The target is replication factor A protein 3 from Plasmodiidae.

Target sequence: MDNMDEENNYNFHESNEVNYNEEFAQIKVGQLISEKYLADFINKDIFFIGEIMNIEGNVINVKSVNGNYVDCILKDNNFNTDSKYIGIKGIVSDDLKIIETRGIVLLQDINFEIVNDYINISMENKDSEVFIPSY

Starting minibinder sequence: VSKKEREQFDASMIIVIIKLAQAKSKEDFQEILKREIKKLLKKFKAPKLKKTIREFSDYNKELYKRVYLN

Predicted structure:
Amino acid sequence: MDNMDEENNYNFHESNEVNYNEEFAQIKVGQLISEKYLADFINKDIFFIGEIMNIEGNVINVKSVNGNYVDCILKDNNFNTDSKYIGIKGIVSDDLKIIETRGIVLLQDINFEIVNDYINISMENKDSEVFIPSY
Amino acid sequence: VSKKEREQFDASMIIVIIKLAQAKSKEDFQEILKREIKKLLKKFKAPKLKKTIREFSDYNKELYKRVYLN
């Protein structure tokens, strides 16, 4: 079986310092979390922001806002980018990897302190819909 | 609020958070916040979403103080 032509071509929409695929705004976006909360979100939709450390095929090793490493499994087997940071829509697997679900944001110059603050306040205020209400 | 509108709102909020996290200075952060909150209030008319947008704005004013003013 020839699997090489599965088309996961991300059509990136460039907008002033934010580069995301066209489908990002059209499908459910999970809660913005860091690796600290992965175990709480197994089999749930999440959004993850991190620094790209290595790309091998469809696997991206990403450094979290807390400096820990998470493997992300993309749908595109030949993904490549010059971006330093990435945002990924995905589902958390049982082994605490992120399985990407058609949503990538290519990012530059992300302030991890700000991102981490948003994440932590949202987790401290789970009954608030300020940041992302669905779990 | 419809499921589609909620999903669009959630995606919009993530994009605003990203833009704020890309701010190059305290002045840039304040300008981004002002601009993006105005856009959100124009786009989302449901009272529950407008309330959420205003709470988000208030949070970001406090975050600004912590990050840039100590």

All structures and binding outcomes described here are computed, not measured.

The first step pairs A21S with K24H. Binder Ala21 rests against target Ile114 and shares a backbone hydrogen bond with Asn111, while binder Lys24, in a loop, makes no stable target contact. The pair is predicted to be neutral and is not kept. The binder shifts, with Ser21 retaining its contacts and adding packing against target Ile110 and Asn111, to no evident advantage. His24 finds no steady partner.

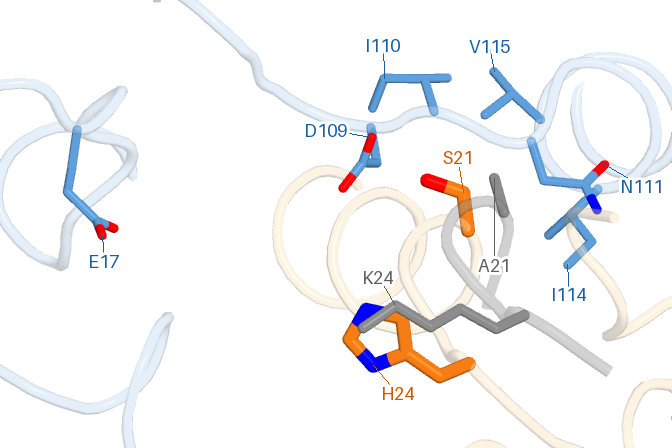
A21S and K24H, with old side chains in gray, new ones in orange, and target residues including Ile110, Asn111 and Ile114 in blue. Only one of the repeated predictions is pictured each time, with dashes for its possible hydrogen bonds; only those that persist from model to model count as bonds in the text.

Step 2, A21L, enlarges the same alanine beside target Asn111 and Ile114. This variant is predicted to bind much more weakly than the starting design. Leu21 touches target Ile114 and Val115 but loses the backbone hydrogen bond, suggesting that its bulk holds the two backbones apart.

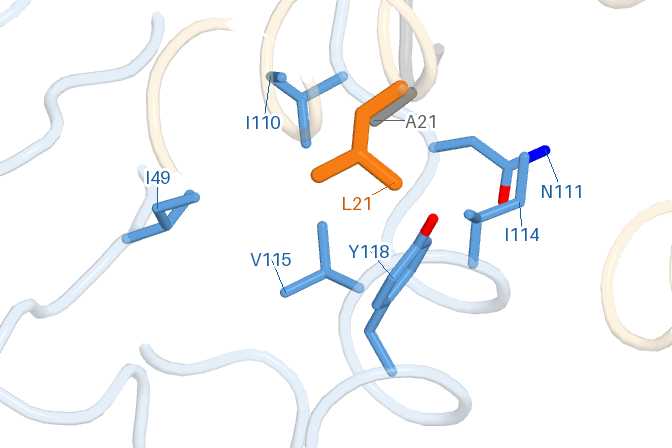
A21L beside target Asn111, Ile114 and Val115.

In step 3, I18R replaces a helix 1 isoleucine that lies against target Phe47 and Ile49. The mutation is predicted to be strongly deleterious. No reliable binding arrangement emerges, plausibly because burying a charge against these nonpolar strand residues is costly.

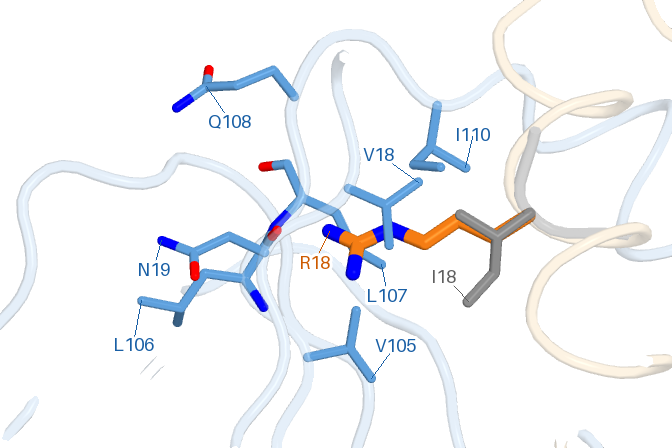
I18R overlaid on the earlier design's pose, near target Val18, Leu107 and Ile110.

Step 4 combines R6H and A11M in helix 1, where Arg6 forms a salt bridge with target Glu129 and Ala11 contacts target Ala25. The design is predicted to bind far worse. The binder moves, placing His6 against target Tyr135 and Met11 against target Phe24 and Val29. The lost salt bridge, the added bulk or both could be responsible.

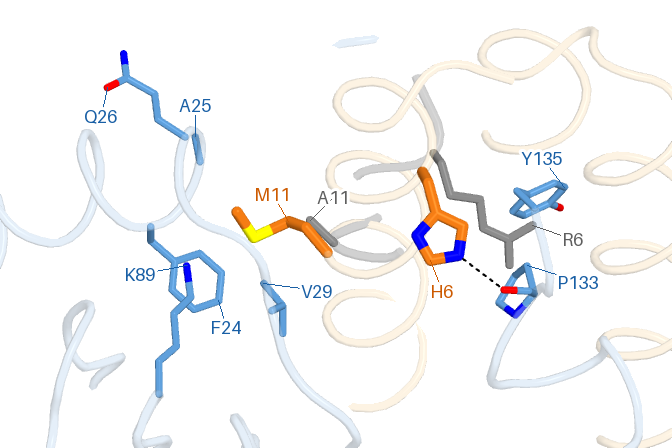
R6H and A11M with target Phe24, Ala25, Val29 and Tyr135.

Step 5 introduces F29V in helix 2, whose phenylalanine reaches target Ile114. Binding is predicted to be weaker. Val29 makes no consistent target contact, probably because it is too short to span the gap.

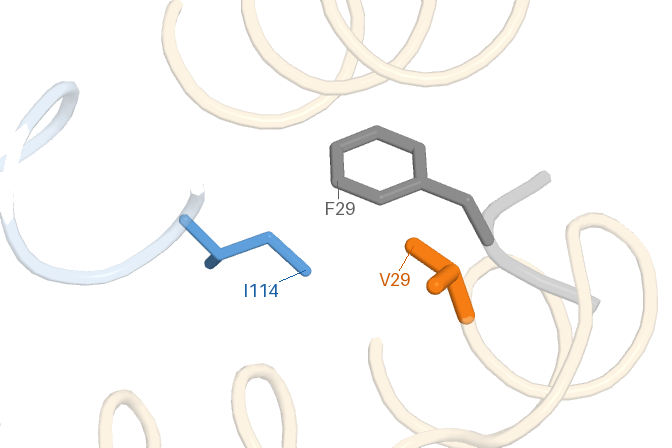
F29V and target Ile114.

With A21H, step 6 returns to the alanine next to target Asn111 and Ile114. The variant is predicted to bind much worse. Its placement on the target is uncertain, but a rigid ring likely needs more room than this close backbone approach allows.

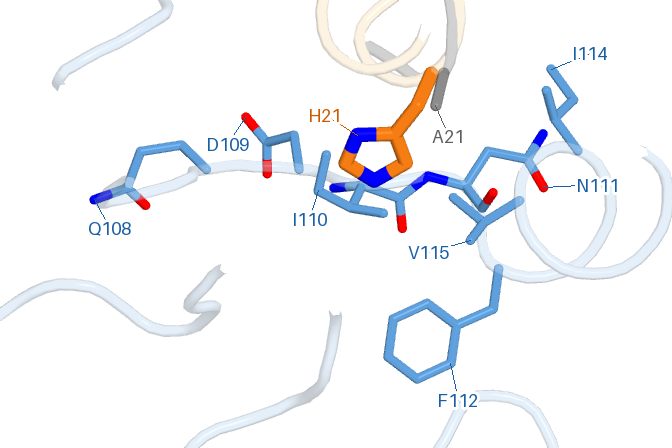
A21H superimposed on the earlier design's pose, with target Ile110, Asn111 and Ile114.

Step 7, I18E, puts an acidic side chain in place of the isoleucine facing target Phe47 and Ile49. Much weaker binding is predicted, and no dependable complex is obtained. Since both charges fare badly here, the patch probably requires a hydrophobic partner.

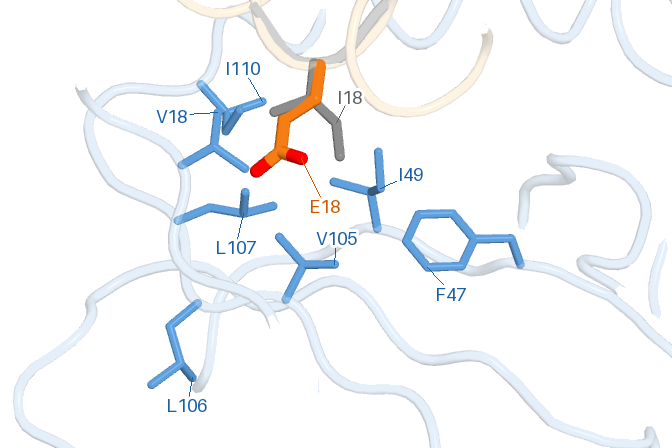
I18E overlaid on the earlier design's pose, near target Phe47, Ile49 and Leu107.

Step 8 makes A21R and R66K, changing the alanine beside target Asn111 and Ile114 and a helix 3 arginine salt-bridged to target Asp117. Together they are predicted to be strongly deleterious. The binder cannot be placed with confidence. Crowding by Arg21 would fit the leucine and histidine results, although a contribution from Lys66 cannot be excluded.

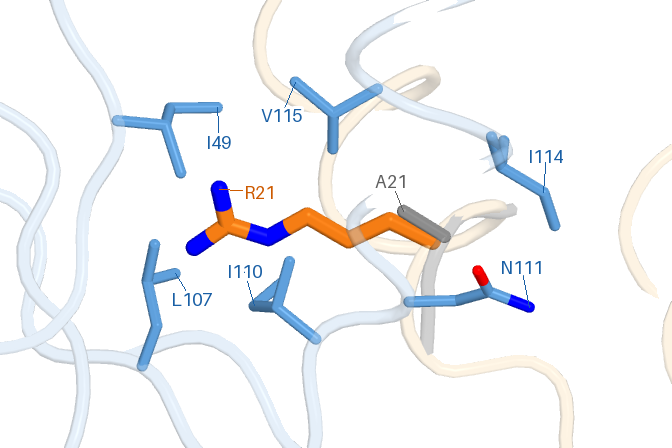
A21R laid onto the earlier design's pose, with target Ile110, Asn111 and Ile114.

In step 9, V67Y alters a helix 3 valine that touches target Ile114. Predicted binding is essentially unchanged, so the valine stays. Tyr67 lies against target Glu113 and Ile114 and hydrogen bonds to their backbones and to Asp117. These bonds may only repay the cost of displacing water from the polar groups.

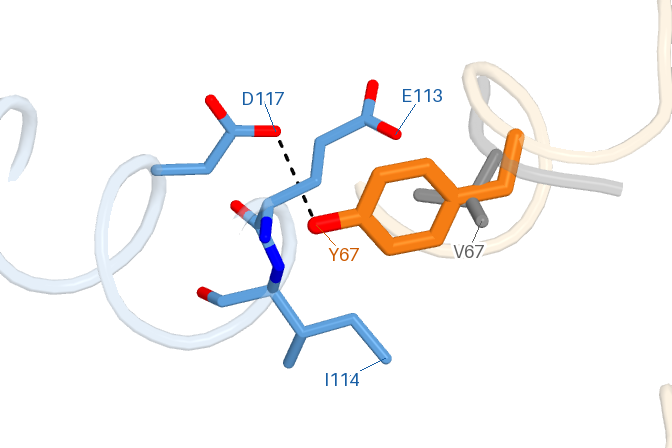
V67Y beside target Glu113, Ile114 and Asp117.

Step 10, F29D, exchanges the binder ring contacting target Ile114 for a carboxylate. The design is predicted to bind far more weakly. Asp29 only grazes Ile114. It likely gives up packing as valine does and also puts a charge beside a nonpolar surface, which would explain the larger penalty.

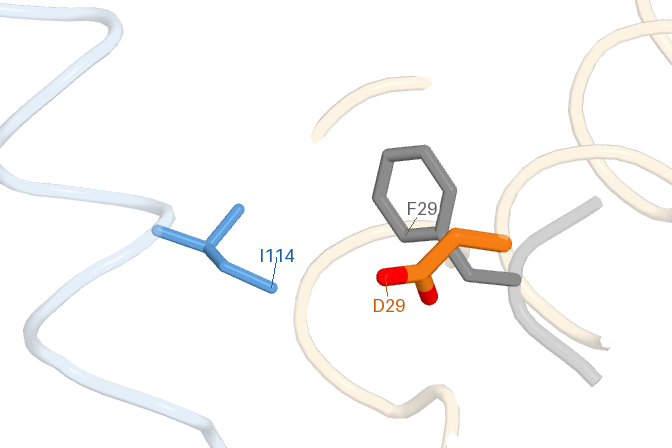
F29D and target Ile114.

Step 11 joins I14L and Q22K in helix 1. Ile14 sits against target Phe24, Leu32 and Phe47, while binder Gln22 touches target Ile110 and hydrogen bonds to the Gln108 backbone. The combination is predicted to be neutral and is set aside. Leu14 keeps the same partners and adds target Val29, whereas Lys22 retains the packing without the hydrogen bond. The effects may be small or may cancel.

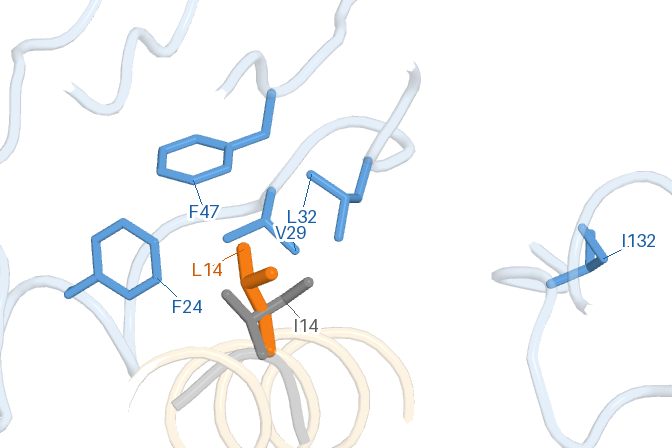
I14L among target Phe24, Val29, Leu32 and Phe47.

Step 12 tests Q22R, at the glutamine contacting target Gln108 and Ile110, together with N60Y, at a helix 3 asparagine with no regular target partner. The variant is predicted to bind about as well as the starting design and is not retained. Arg22 lies along target Gln108 and Ile110 without the hydrogen bond. Tyr60 meets target Tyr118 and hydrogen bonds to the backbones of Ile114 and Tyr118. Losses, including the contact between binder Ile18 and target Phe47, may offset these gains.

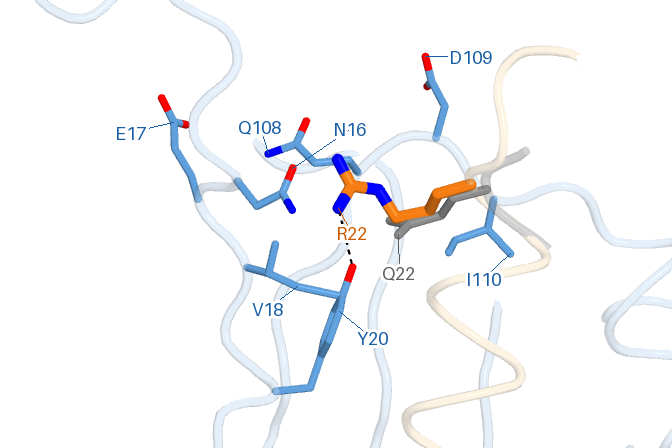
Q22R near target Gln108, Asp109 and Ile110.

In step 13, Q8S shortens a helix 1 glutamine that only brushes target Ala25. The mutation is predicted to be neutral, leaving the starting sequence as the best design so far. Ser8 has no lasting target contact, consistent with a peripheral position.

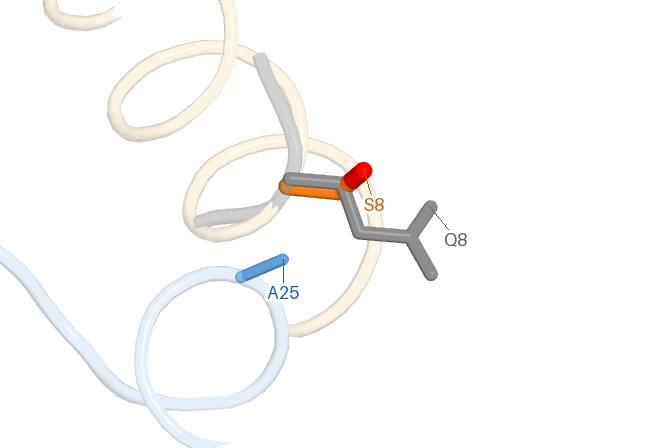
Q8S and target Ala25.

Step 14 couples D10N with A21S. Binder Asp10 has marginal contact with target Pro133, and binder Ala21 adjoins target Asn111 and Ile114. This design is predicted to bind more tightly, and both mutations are carried forward. Asn10 hydrogen bonds to the backbones of target Val29 and Gly30, while Ser21 preserves the backbone bond to target Asn111 and packs against it and Ile114. The neutral result of step 1 hints that the uncharged amide at position 10 matters, but neither mutation is tested alone.

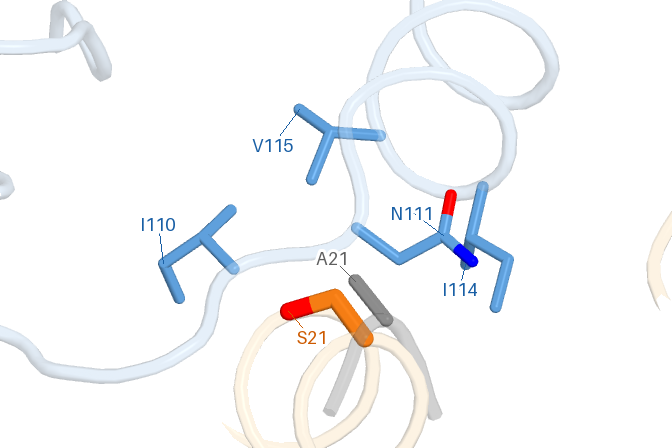
A21S with target Ile110, Asn111, Ile114 and Val115.

Step 15 adds T52L in helix 3, where Thr52 now contacts target Phe131. The variant is predicted to bind much more tightly and becomes the best design so far. Leu52 settles against target Glu129 and Val130, and binder Arg6 gains hydrogen bonds to both their backbones. The larger, nonpolar leucine probably covers this surface better, and it also favors a helix more than threonine does. The improvement comes even though Asn10 loses its hydrogen bonds to the target.

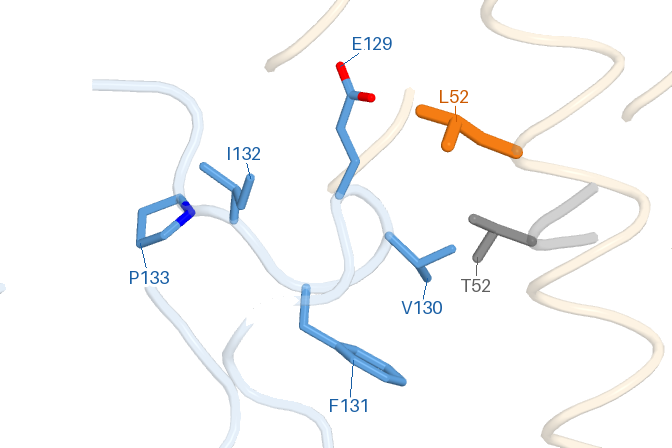
T52L beside target Glu129, Val130 and Phe131.

In step 16, L63Y replaces a helix 3 leucine nestled among target Ile114, Asp117, Tyr118 and Ile121. Relative to the best design so far, it is predicted to be strongly deleterious. The binder shifts, and Tyr63 hydrogen bonds to target Asn111 and Glu113 while touching Glu113 and Ile114. The ring apparently does not fit the leucine's site, and its polar contacts seem not to compensate.

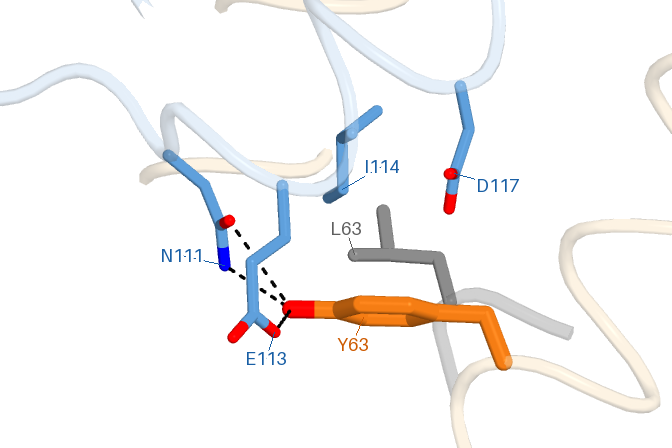
L63Y, with the old binder overlaid on the new pose, near target Asn111, Glu113, Ile114 and Asp117.

The best design overall comes from step 15. It carries D10N, A21S and T52L and is predicted, with a confidently modelled interface, to bind far better than the starting design.

Final sequence: VSKKEREQFNASMIIVIIKLSQAKSKEDFQEILKREIKKLLKKFKAPKLKKLIREFSDYNKELYKRVYLN

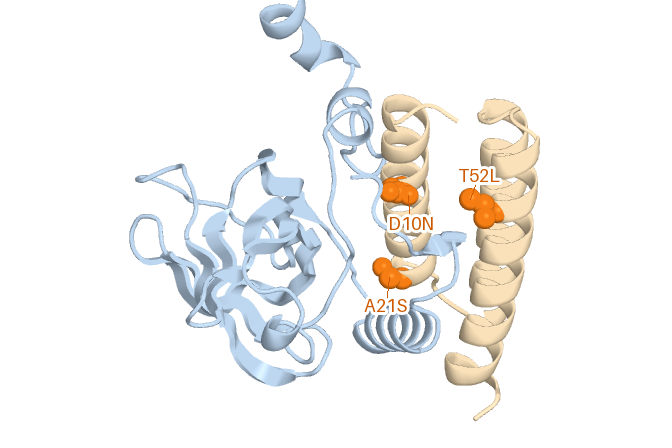
The final complex, with the target in pale blue, the binder in pale orange and the D10N, A21S and T52L side chains as orange spheres.

The predictions favor a largely hydrophobic interface carried by binder helices 1 and 3. In the final model, binder Ile14 covers target Val29 and Phe47, and binder Ile18 covers target Tyr20, Ile49 and Leu107. Helix 2 contributes Phe29, long enough to reach target Ile114. On helix 3, leucine is preferred at position 52, against target Glu129 and Val130, and at position 63, against the target helix running from Ile114 to Ile121. Binder Phe56 and Tyr59 add aromatic packing, although neither is varied. Position 21 calls for a small residue, alanine or serine, that preserves the backbone bond to target Asn111, and Asn10 is favored in combination with Ser21.

The predictions argue against a charge at binder position 18, bulk at 21, a short or acidic side chain at 29, tyrosine at 63, and the R6H and A11M pair. The substitutions tried at positions 8, 14, 22, 24, 60 and 67 are tolerated, but extra hydrogen bonds alone do not ensure tighter predicted binding.